Side-chain replacements in a nanobody against an arabinanase C-terminal domain-containing protein

Target, an extracellular endo-alpha-(1->5)-L-arabinanase C-terminal domain-containing protein from Alphaproteobacteria: MKHIAFAALSWFAAAASAAALQPADLVGAWETQWANAAGEAPSGGGPLIIRLDGSEGALDGLTPAPGWDGVQTGETAPGPNGALIWSGRWASIWPEGATMGAFRLVFTDADTFTGTWSTDDGSVTDATWNGARAR

Starting nanobody, numbered sequentially along the chain: QVQLVESGGGLVQAGGSLRLSCAASGITSSIAIMAWYRQDPGKQRALVARIFSNGITYYDDSVKGRFTISRDNAKNTVHLQMNSLKPEDTAVYYCNARIYGGYDEYWGQGTQVTVSS

All structures and binding effects here are computed estimates, and only experiments could confirm them.

1. With S53T, N54D and G101A in place, the target was predicted to be engaged less well than by the starting design, which remained the reference, or best design so far. The binder's S53 and N54, in CDR2, had grazed target I93, and its G101, in CDR3, had lain near target A65, W68 and D69. The variant could not be placed reliably, and no single replacement could be blamed.

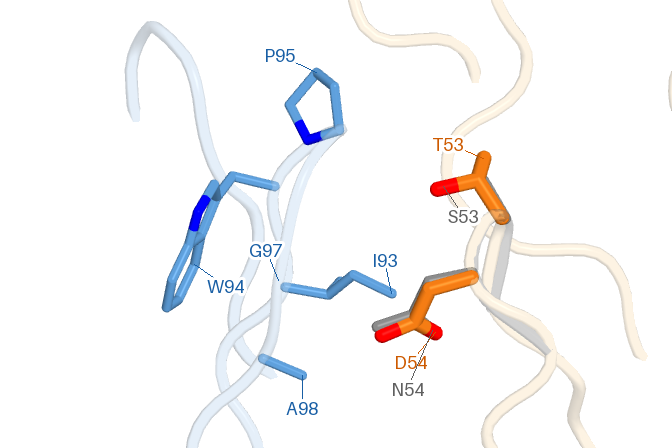
S53T and N54D overlaid on the earlier pose near target I93, G97 and A98, with old side chains gray, new ones orange and target residues blue. The close-ups each come from a single predicted structure, whose polar contacts are dashed; a bond that most other predictions lack is treated as absent in the text.

2. There was reason to expect that S53T, Y58L and R98M together made binding stronger, so this variant became the reference. In CDR3, R98 had formed a salt bridge with target D69 and rested against target L62. Methionine gave up the charge and lay against target I49, L62 and P64, a nonpolar patch that plausibly suited it. The pose also shifted, bringing binder I33 onto target L62 and D69. Binder T53 and L58 contributed little direct contact.

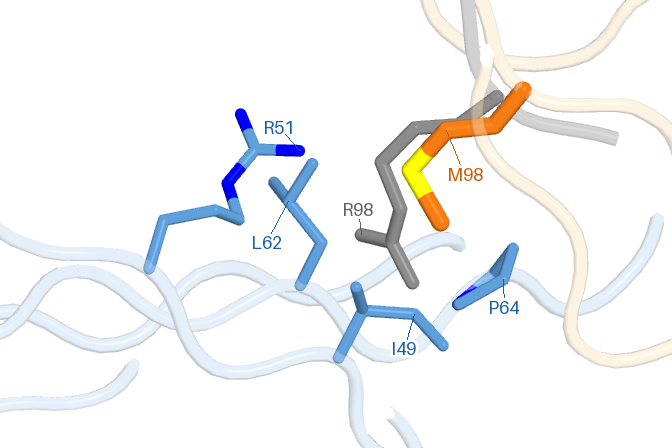
R98M, with the old binder overlaid on the new pose, beside target I49, L62 and P64.

3. For the variant carrying N54I, I56F and N96E, the computed verdict was a greatly impaired binder. Binder N96 had hydrogen-bonded to target R51, while N54 and I56 had sat by target I93. Glutamate might seem a natural partner for arginine, but no dependable pose emerged. Crowding in CDR2 and disruption of the hydrogen bond were both possible causes.

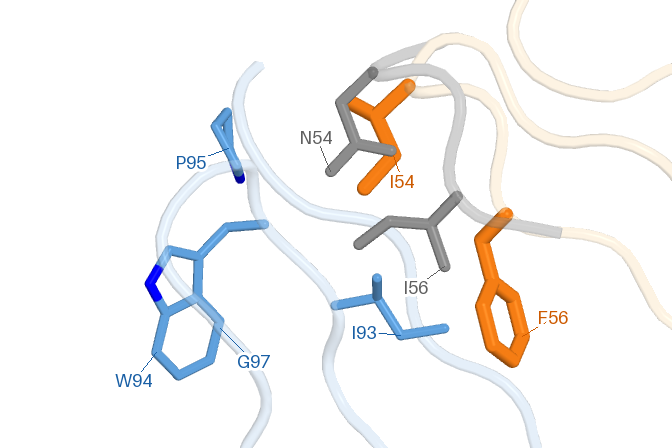
N54I and I56F beside target I93, W94 and P95.

4. Relative to the reference, T53S left the predicted interaction about the same, and threonine was kept. Either side chain only brushed target D69. The methyl group evidently mattered little, suggesting that the gain in variant 2 came from the other replacements.

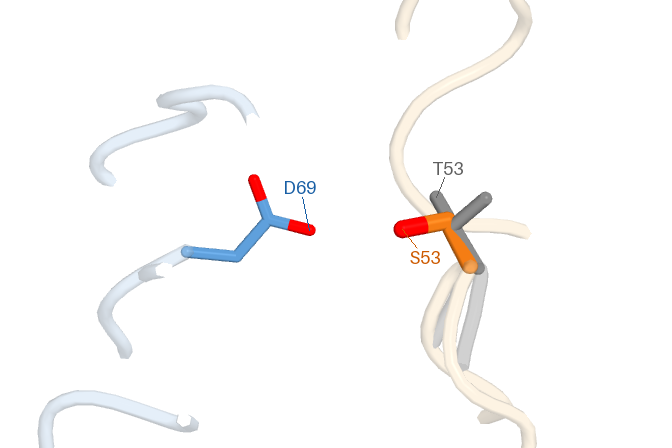
T53S beside target D69.

5. The modelled reading of M98A was a large gain in affinity, and this variant became the reference. Alanine made only light contact with target I49, L62 and P64, where methionine had packed. Elsewhere, binder W107 settled against target R51, and binder R50 traded target L62 for V71. A small side chain may have let the surrounding surfaces fit together better, even as its own contact shrank.

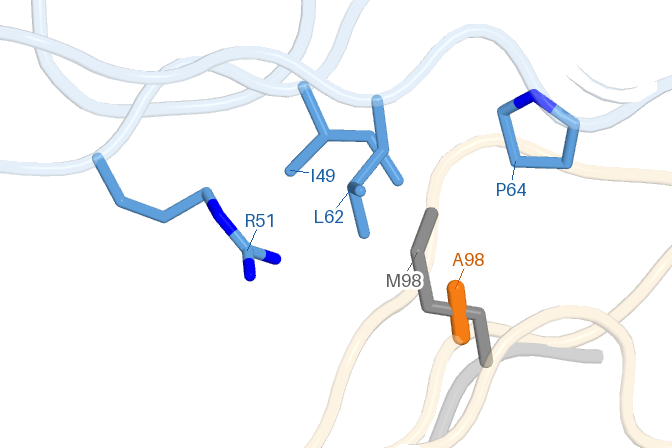
M98A beside target I49, L62 and P64.

6. With G102I in place, predicted engagement of the target was far poorer than for the reference. This CDR3 glycine had skimmed target P47, whereas isoleucine found no consistent partner. Binder Y100 lost its packing against target D69, and W107 its packing against target R51; new hydrogen bonds from binder T53 to target D69 did not compensate. The loop may have needed a backbone shape that glycine adopts easily and a branched residue resists.

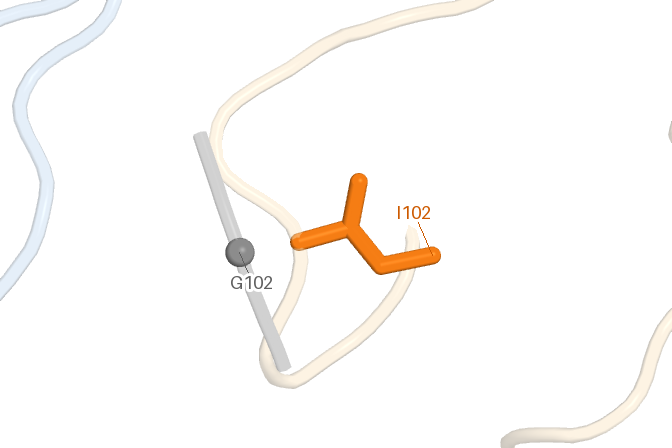
G102I, with no target residue close enough to be drawn.

7. F52A was expected to make binding much weaker. The CDR2 phenylalanine had spanned target D69, V71 and I93, but alanine reached only I93. Binder R50 gained contacts with target D60, G61 and L62, yet these apparently could not replace a broad ring covering the nonpolar strand residues.

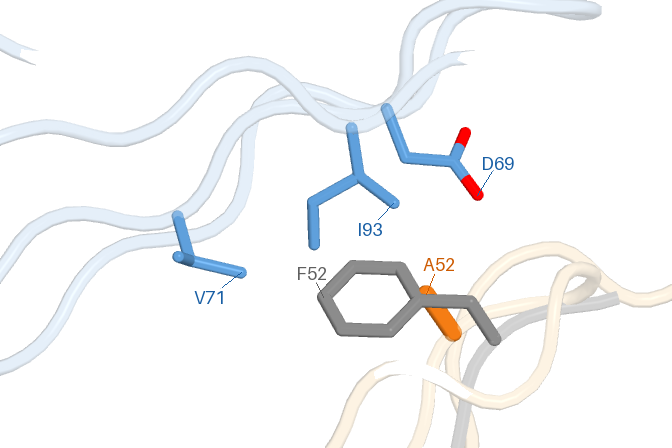
F52A beside target D69, V71 and I93.

8. For Y100F, the computed verdict was a severely impaired binder. The CDR3 tyrosine had lain along the target loop of P64, A65, P66 and D69, hydrogen-bonding to D69. Phenylalanine removed only the hydroxyl, yet the model no longer settled on a credible pose. That hydrogen bond therefore probably helped anchor the loop.

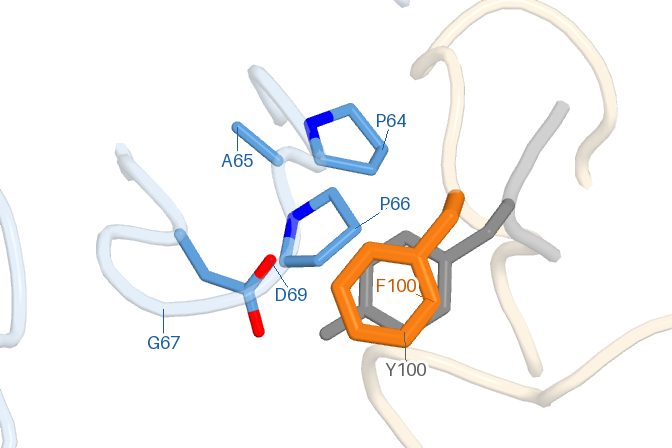
Y100F overlaid on the earlier pose beside target P64, A65, P66 and D69.

9. Relative to the reference, A98P, I99M and E105A made the predicted interaction far weaker. Binder E105 had rested against target I49 and formed a salt bridge with target R51, while A98 and I99 had lightly touched target P64. The variant's placement was uncertain. Losing the charge pair or constraining CDR3 with proline could each have hurt, but the effects were not separable.

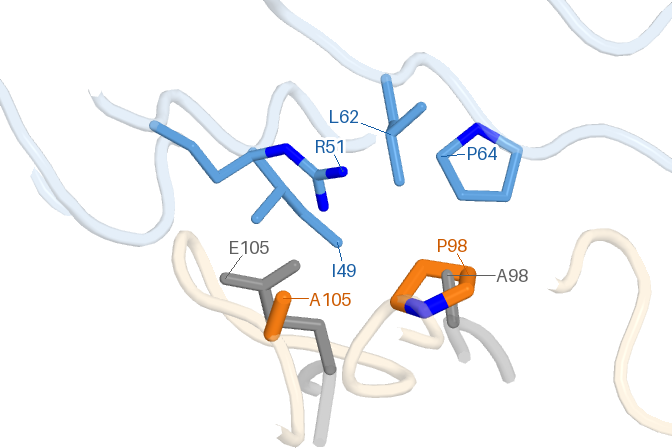
A98P and E105A overlaid on the earlier pose beside target I49, R51, L62 and P64.

10. The modelled reading of I56T with L58Y was a gain in affinity, and both were carried into the new reference. Threonine lay against target I93, as isoleucine had. The restored tyrosine had no persistent target contact, whereas leucine had grazed target V71. These contacts did not explain the improvement.

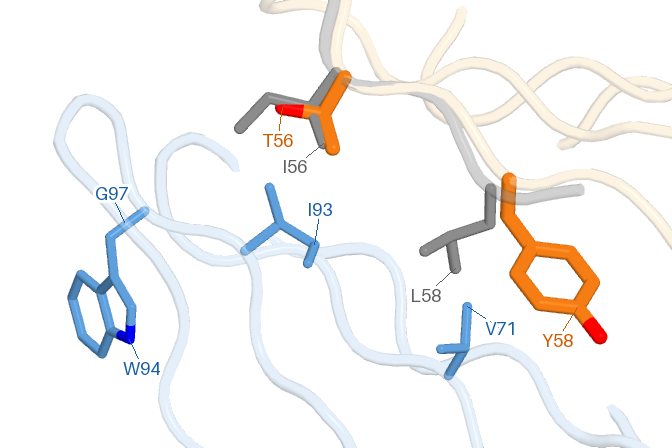
I56T and L58Y near target V71, I93 and W94.

11. With Y100L and Y103N in place, the target was predicted to be engaged far less well than by the reference. Binder Y100 had held the target loop from P64 to D69, and Y103 had covered target A29, W30, E31, P47 and A134. No trustworthy pose remained, plausibly because both broad rings were gone, along with the hydroxyl that reached target D69.

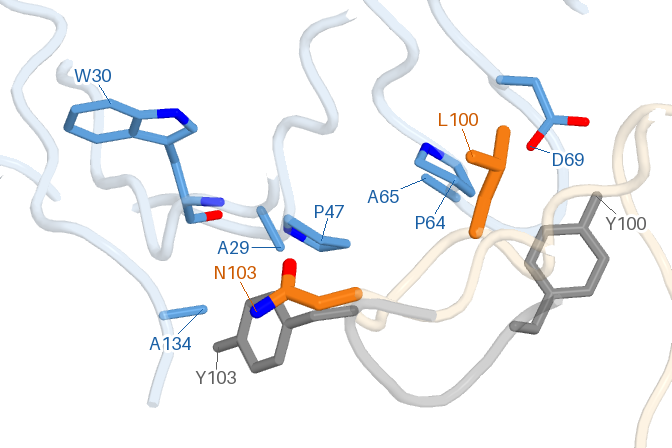
Y100L and Y103N overlaid on the earlier pose near target A29, W30, P47, P64 and D69.

12. There was reason to expect much weaker binding from I33R with Y100T. In CDR1, I33 had fitted against target L62 and D69. Arginine put a long, charged chain at that site, while threonine at binder position 100 was probably too short to put its hydroxyl where tyrosine's had been. The complex could not be modelled with confidence, and either replacement might have been responsible.

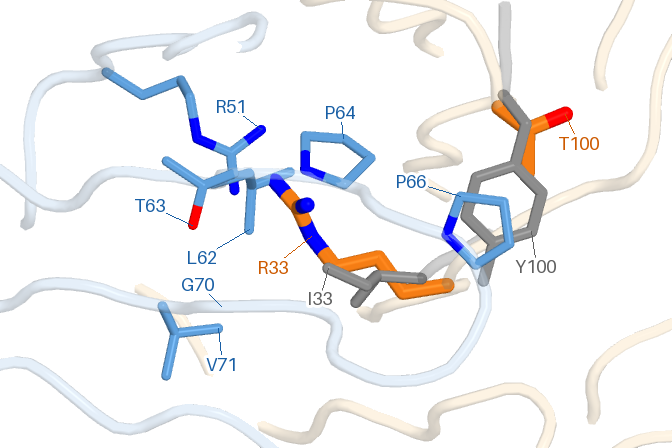
I33R and Y100T overlaid on the earlier pose near target L62, P64 and P66.

13. For F52I, N96V and Y100W together, the computed verdict was a badly impaired binder, with no well-defined pose. Isoleucine removed the ring over target V71 and I93, and valine could not reproduce asparagine's hydrogen bond to target R51. Tryptophan remained aromatic but lacked tyrosine's hydroxyl for target D69. Any of these losses could have contributed.

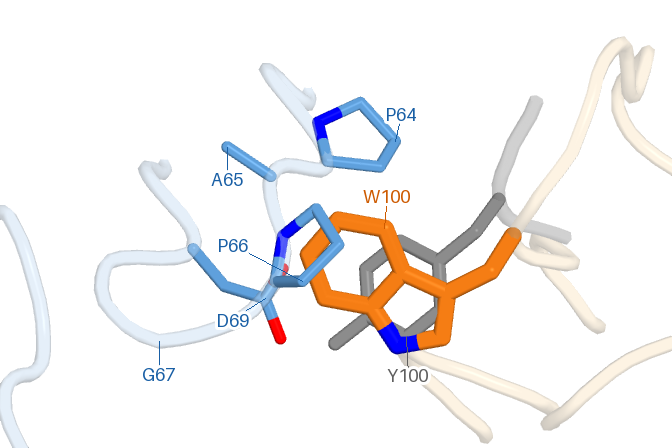
Y100W overlaid on the earlier pose beside target P64, A65, P66 and D69.

14. Relative to the reference, A32I and R50F made the predicted interaction much weaker. Binder R50, in CDR2, had formed a salt bridge with target D60 and leaned on target V71, despite the like charge of target R51 nearby. Phenylalanine removed both the possible repulsion and the bridge, while isoleucine added bulk where binder A32 had skimmed target P64 and D69. The pose became unreliable, perhaps from the lost bridge or from crowding.

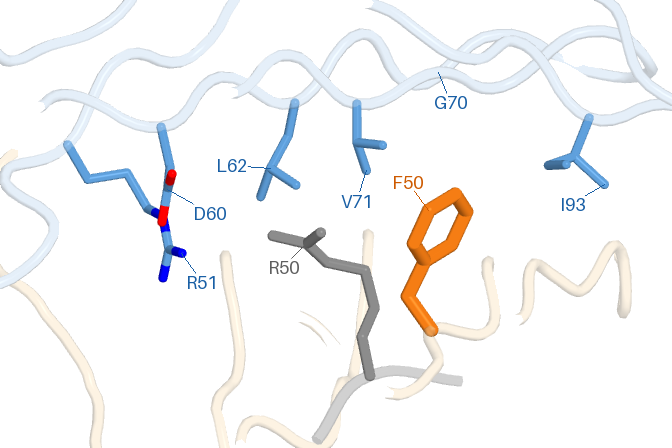
R50F beside target R51, D60 and V71.

15. The modelled reading of Y103T was a large loss in affinity. Threonine still met target A29 and P47 but no longer reached W30, E31 or A134. A new hydrogen bond from binder T53 to target D69 did not make up the difference, suggesting that this patch needed a broad side chain.

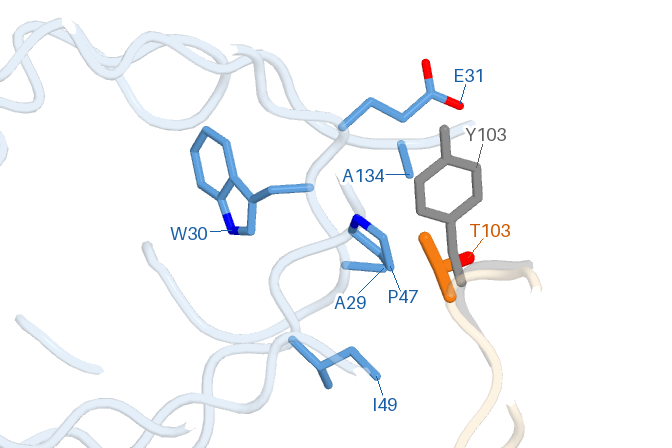
Y103T beside target A29, W30, E31, P47 and A134.

The best design overall was variant 10, which carried S53T, I56T and R98A relative to the start. It had a confidently modelled interface and was predicted to bind far better than the starting nanobody.

Final sequence: QVQLVESGGGLVQAGGSLRLSCAASGITSSIAIMAWYRQDPGKQRALVARIFTNGTTYYDDSVKGRFTISRDNAKNTVHLQMNSLKPEDTAVYYCNAAIYGGYDEYWGQGTQVTVSS

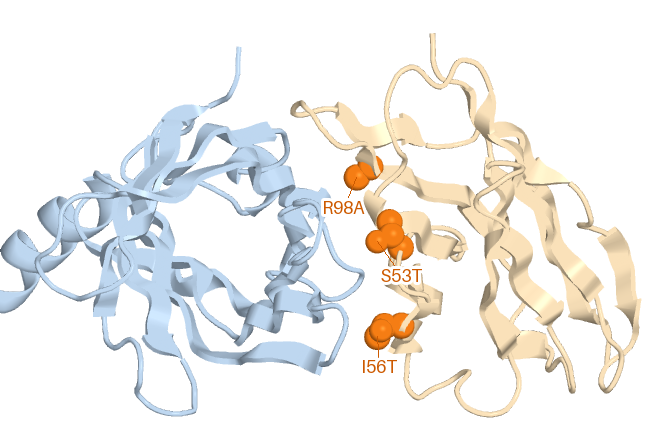
The final complex, with the target pale blue, the binder pale orange and side chains that differ from the start as orange spheres.

For this target, the predictions favored large aromatic side chains on the binder, each supported by a single replacement: F52 over target V71 and I93, Y103 across the patch around target W30 and P47, and Y100 along the P64 loop with its hydroxyl available to target D69. They also favored small residues in CDR3, namely alanine at 98, facing target I49, L62 and P64, and glycine at 102.

Target R51 and D60 formed the polar center of the site. Binder N96 and E105 paired with R51, and binder R50 with D60, while binder I33 supplied nonpolar contact with target L62. The case for keeping these residues was less direct, because they were replaced only in combinations. The binder's framework contributed too, though it was never varied: Y37 hydrogen-bonded to target R51 and D60, W107 lay against R51, Q44 met target L52, and the R45 backbone bonded to that of target G54.

Binder position 53 accepted serine or threonine, and T56 with Y58 was favored as a pair. The predictions argued against shrinking the aromatic anchors, removing the Y100 hydroxyl or adding bulk at 98 or 102 and, more tentatively, against disturbing the partners of target R51 and D60.